Engineer: The target is the yeast peptidyl-prolyl isomerase ESS1: MPSDVASRTGLPTPWTVRYSKSKKREYFFNPETKHSQWEEPEGTNKDQLHKHLRDHPVRVRCLHILIKHKDSRRPASHRSENITISKQDATDELKTLITRLDDDSKTNSFEALAKERSDCSSYKRGGDLGWFGRGEMQPSFEDAAFQLKVGEVSDIVESGSGVHVIKRVG

The starting design is an 84-residue minibinder: QRPVRVKLILSDPFDSFEEKEFEAEAEDPEELAQTILELVREHGLHRVKIQPEDAEGDEERREIFYVDPDDPDRVAEIVEELLR

In silico complex, binder last:
Amino acid sequence: MPSDVASRTGLPTPWTVRYSKSKKREYFFNPETKHSQWEEPEGTNKDQLHKHLRDHPVRVRCLHILIKHKDSRRPASHRSENITISKQDATDELKTLITRLDDDSKTNSFEALAKERSDCSSYKRGGDLGWFGRGEMQPSFEDAAFQLKVGEVSDIVESGSGVHVIKRVG
Amino acid sequence: QRPVRVKLILSDPFDSFEEKEFEAEAEDPEELAQTILELVREHGLHRVKIQPEDAEGDEERREIFYVDPDDPDRVAEIVEELLR
Repeated sequence: MPSDVASRTGLPTPWTVRYSKSKKREYFFNPETKHSQWEEPEGTNKDQLHKHLRDHPVRVRCLHILIKHKDSRRPASHRSENITISKQDATDELKTLITRLDDDSKTNSFEALAKERSDCSSYKRGGDLGWFGRGEMQPSFEDAAFQLKVGEVSDIVESGSGVHVIKRVG
Repeated sequence: QRPVRVKLILSDPFDSFEEKEFEAEAEDPEELAQTILELVREHGLHRVKIQPEDAEGDEERREIFYVDPDDPDRVAEIVEELLR
């Protein structure tokens, strides 16, 4: 019987799907032979593969808003050389920002709120972190980001960097 | 068996004010992983990009990963997979 992993991807065993950052597209990799190719391997169930890729993206593009606190790994940002608010205060402030997202105005867009308040250097880009894969971010951030559908906004996420809200945009 | 030379670029995923580049030479994955852990602990920069020197122009040989200095076994796994 084929493994559950192989049947879930739609790819013939042992093929896996990976992501090329330079070409901005998925490609297929055989870990037994080390062969890579752009084309779907022979025997691929196309409908199942597309469903798998939608449900388990190899990479995502996200915006986020970070509020640091006194216990953040680096409690400083472009906003302050010494951040002294508690984690609870940071969380409460982030909750307030999240309620503003429900207001369909330009001043309350995710990007506008990130520019206004985020402690991340991405604030200049409306919180845009660009494309990333698994293993590149703190585990709690990664887990939340990869569970989002495009357009979806996460619950509050804690990491060693602070507290975040994340929006997937790709 | 020749040592592997790599370029290490350390950064922070959320504070992009400074990247730091290092060149490292390692006989085996355990040595390279230990070097990475020491650099992360020293500089406080947890996003690491590894570019083997022999992989010039081959972006698929680059690895970008988050280093948790409290999980050294994970770092060793990533480095071992890269150098395989």

Where do they meet?

Analyst: Binder F14 fills a pocket whose lining includes target L66, L129, M137 and F141. Binder D12 and D15 pair with a basic patch, target K68, R73 and R74, and binder Y66 makes a backbone hydrogen bond with target G135. All structures and binding changes here are computed, not measured.

Engineer: In the first round, what does the binder mutation F17H do to binding?

Analyst: It slightly strengthens predicted binding. This loop residue goes from grazing target H78 to grazing K124, while binder P13 gains contact with target M137, so the benefit may be indirect. This becomes the template for further mutations.

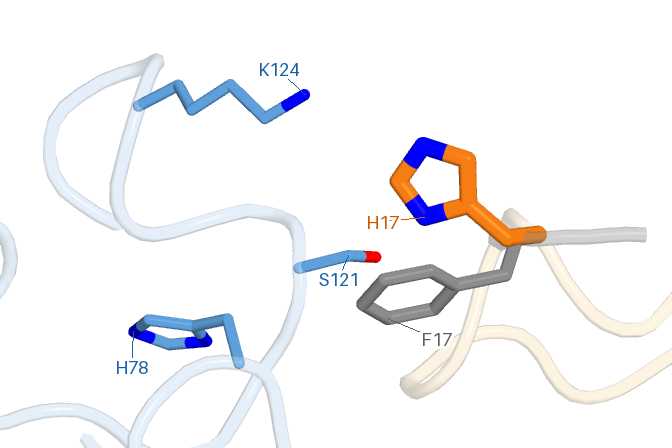
F17H near target H78, S121 and K124, with the old side chain gray, the new one orange and target residues blue. These views use one predicted model apiece and draw its polar contacts as dashes; the discussion ignores those that don't recur across predictions.

Engineer: Are P13A, D15S and T35V together bad news?

Analyst: Yes, predicted binding suffers, so the template stays. Binder A13 still meets target M137, and helix position 35 remains off the interface. The likeliest cause, though not isolated, is that neutral serine loses D15's salt bridges to target K68 and R74.

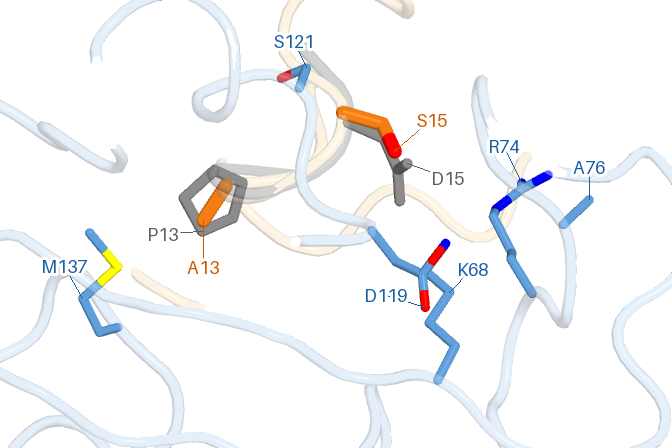
D15S and P13A with target K68, R74, S121 and M137.

Engineer: Assume E18L, R62T and D68E are introduced. Is binding predicted to drop?

Analyst: No, it's predicted to rise, and all three loop mutations join the template. L18 gives up a salt bridge but still rests against target R74. T62 gains a backbone hydrogen bond to target K21, and the longer E68 reaches target P139. None can be credited alone.

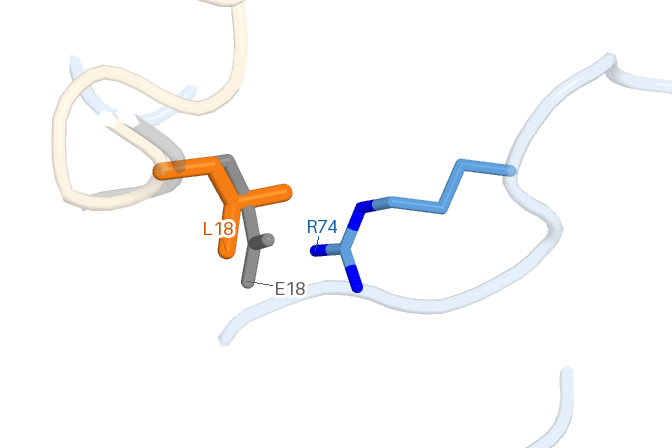
E18L beside target R74.

Engineer: Sort E60D: stronger binder, weaker binder or no change?

Analyst: No real change is predicted, so E60 stays. The shorter loop acid keeps a hydrogen bond to target K21's backbone and swaps target S20 for S22, apparently an even trade.

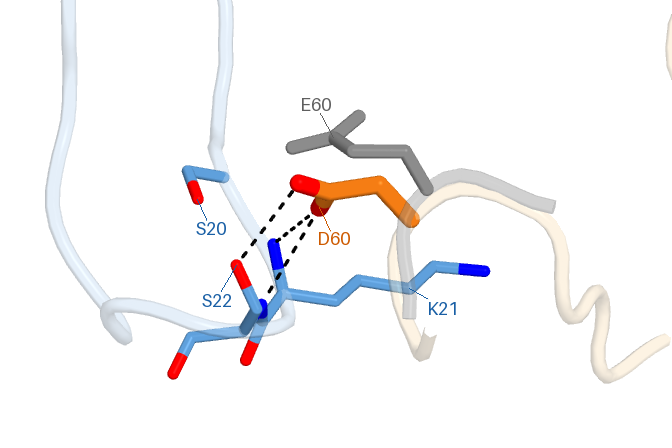
E60D with target S20, K21 and S22.

Engineer: What do D15S, H46T and E60G do?

Analyst: They weaken predicted binding and are dropped. Strand residue T46 still contacts target R73, but G60 loses hold of target S20 and K21, and S15 again forfeits its salt bridges. Both rounds containing D15S decline, which suggests the charge matters without proving it.

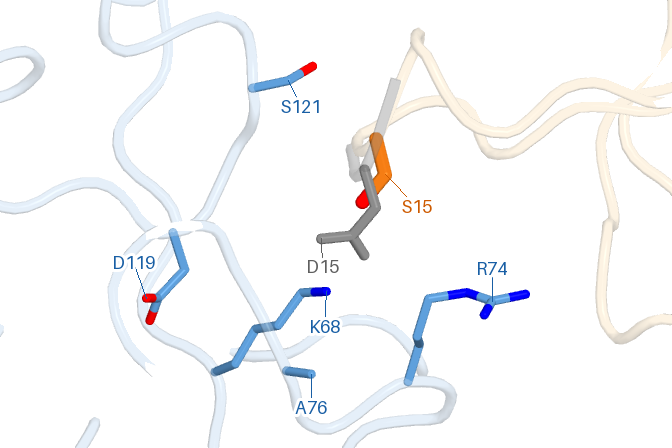
D15S with target K68, R74 and S121.

Engineer: Is combining E42K, E59D and I64Y bad news?

Analyst: Yes, modelled binding suffers, and the template stands. Helix position 42 has no lasting target contact either way. Shortening loop residue E59 loses its contact with target K21 and S22. On the binder's strand, I64 sits against target E136, which tyrosine only brushes. This round cannot separate their effects.

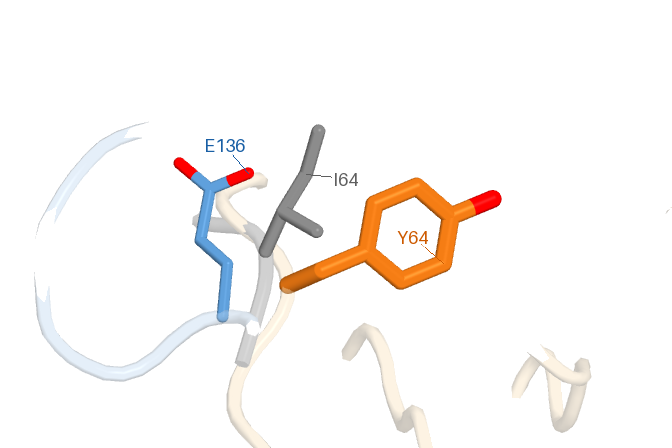
I64Y beside target E136.

Engineer: Suppose S16E goes in. Does binding drop?

Analyst: No, it's predicted to stay level, so S16 remains. Glutamate keeps this loop's backbone hydrogen bond to target S121 and loses the side-chain one. A new salt bridge to target R125 may offset that loss.

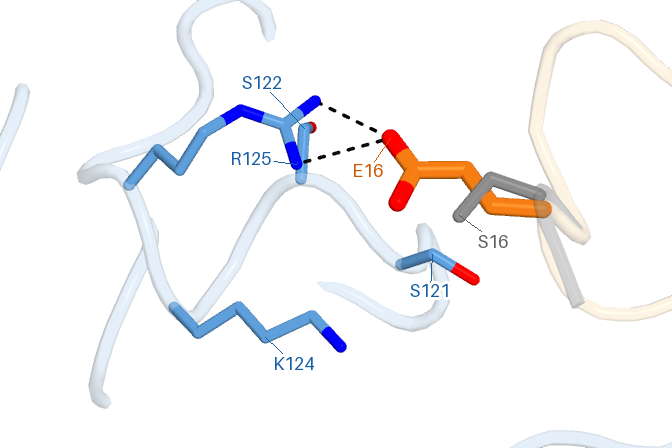
S16E with target S121, S122, K124 and R125.

Engineer: Is Y66L stronger, weaker or unchanged?

Analyst: Weaker, by prediction, so Y66 is kept. Leucine preserves the strand's backbone bond to target G135 and its contacts with M137 and Q138, but loses target E136. The broad aromatic ring probably covers this surface better.

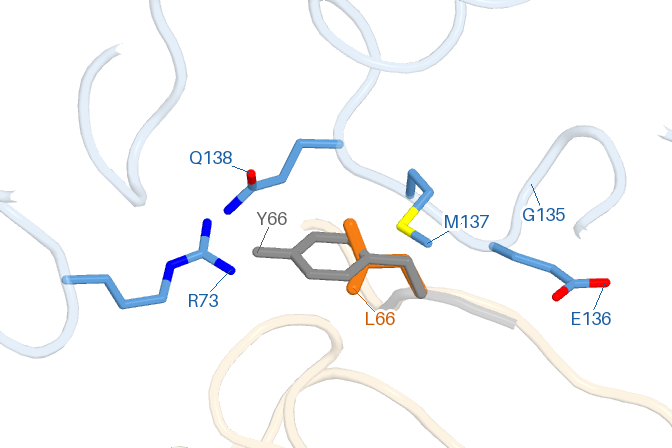
Y66L with target R73, G135, E136, M137 and Q138.

Engineer: What does E63I do to binding?

Analyst: Nothing notable; computed binding holds steady, and E63 stays. Acidic or hydrophobic, this strand residue only skims target K21 in this comparison, which may explain the tolerance.

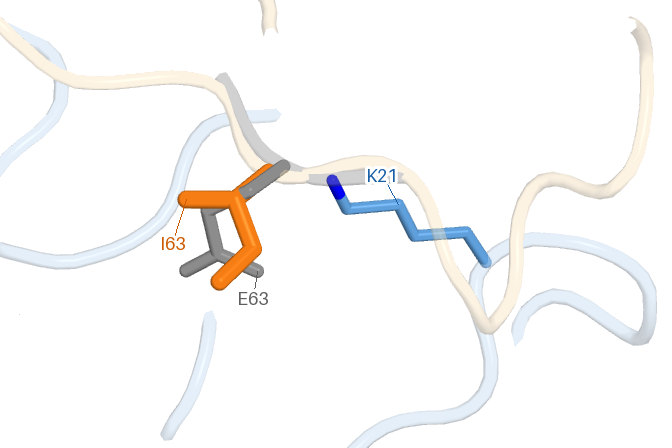
E63I beside target K21.

Engineer: Is S16Q bad news?

Analyst: No, the prediction is neutral, and the template is unchanged. Glutamine hydrogen-bonds to target S121 through backbone and side chain, as serine does, and also reaches target R125. As with glutamate, the extra reach brings no clear benefit.

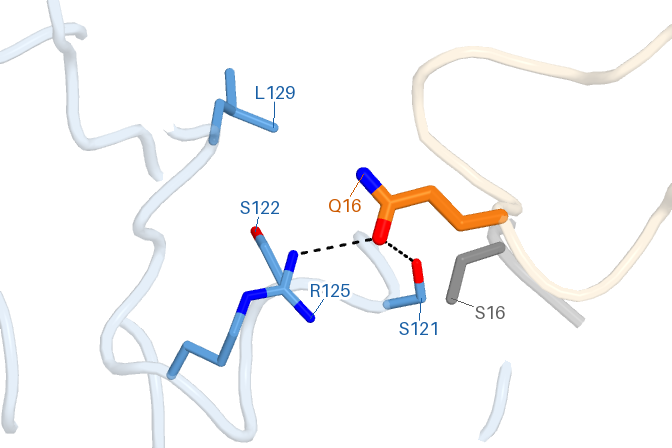
S16Q with target S121, S122, R125 and L129.

Engineer: Assume F14S is introduced. Is binding expected to fall?

Analyst: Yes, it's predicted to fall steeply, so F14 stays. Serine keeps the loop's backbone bonds to target S121, still touches C120 and adds a hydrogen bond to K68. But it loses the ring's contacts across the target pocket, including H64, L66, L129, M137, F141 and H164. A small polar group apparently cannot replace that buried hydrophobic surface.

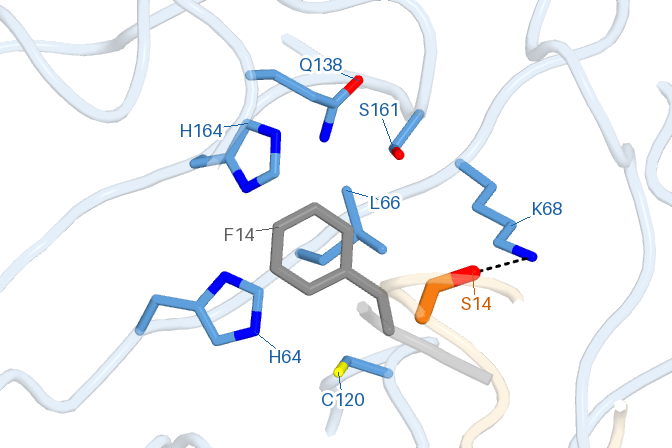
F14S with target H64, L66, K68, C120 and H164.

Engineer: Which bin for H46R: stronger, weaker or no change?

Analyst: Slightly stronger in the prediction, and it joins the template. Both side chains lie against target R73, and arginine brings a like charge close to it. That would normally repel, so the contacts don't explain the gain.

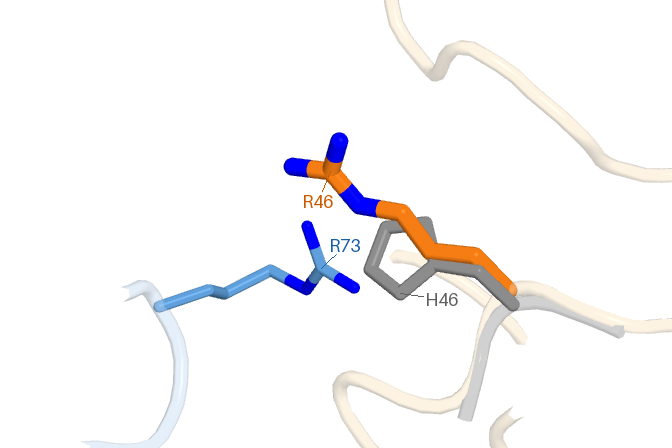
H46R beside target R73.

Engineer: What does E60D do on this template?

Analyst: Nothing notable; predicted binding holds, and E60 is retained. Glutamate's hydrogen bonds to target S20, K21 and S22 give way to a backbone bond and contact with target K23. This target loop seems to accept several arrangements.

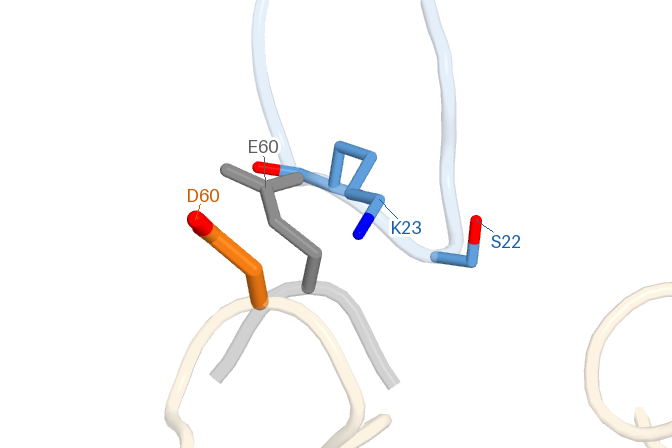
E60D near target S22 and K23, with the old binder laid onto the new pose.

Engineer: Is L18W bad news for binding?

Analyst: Yes, computed binding suffers, so L18 stays. Tryptophan still leans on target R74, but binder D15 loses its salt bridge to that arginine, and binder D12 loses its bridge to target R73. The bulky ring may unsettle these nearby charge pairs.

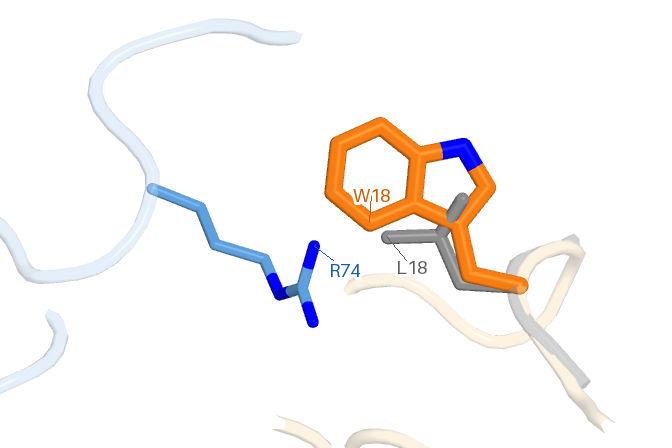
L18W beside target R74.

Engineer: Suppose I64Y comes alone. Does binding drop?

Analyst: No, it's predicted to stay level, and I64 remains. Close contact with target E136 again becomes a light touch on G135 and E136. That hints that the earlier decline involved E59D or E42K, though the template has since changed.

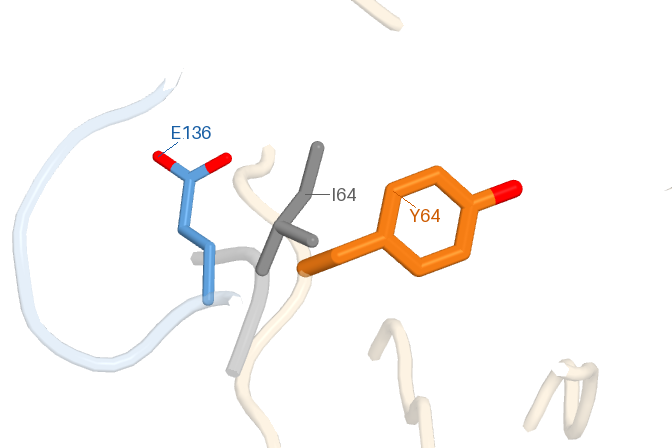
I64Y as a single mutation beside target E136.

Engineer: Which design is best overall?

Analyst: The one carrying F17H, E18L, H46R, T62 in place of R62, and D68E. It is predicted to bind far better than the start, with a confidently modelled interface: QRPVRVKLILSDPFDSHLEKEFEAEAEDPEELAQTILELVREHGLRRVKIQPEDAEGDEERTEIFYVEPDDPDRVAEIVEELLR

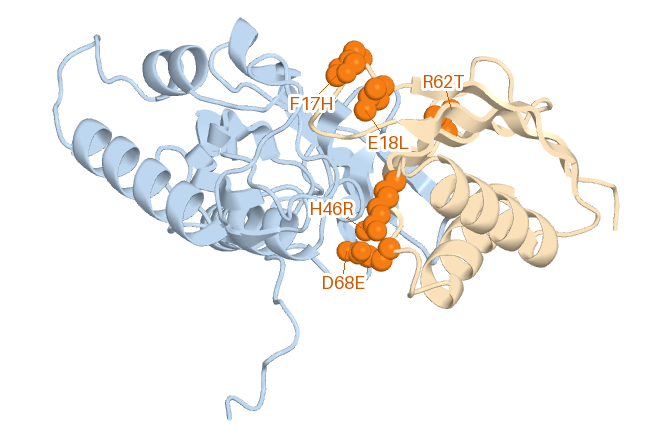
The final complex, with the target pale blue, the binder pale orange and side chains that differ from the start as orange spheres.

Engineer: What does this target want from a binder?

Analyst: The predictions favor aromatic side chains at binder 14, filling the pocket, and 66, covering target E136 through Q138, with backbone bonds to target S121 and G135 respectively. They also appear to favor acids at binder 12 and 15 facing the basic patch, though neither is tested alone. Histidine at 17 and arginine at 46 help slightly, and L18, T62 and E68 help as a set.

Binder positions 16, 60, 63 and 64 tolerate the single mutations tried. The predictions argue most strongly against a small polar residue at 14, and also against leucine at 66, tryptophan at 18 and probably removing the charge at 15.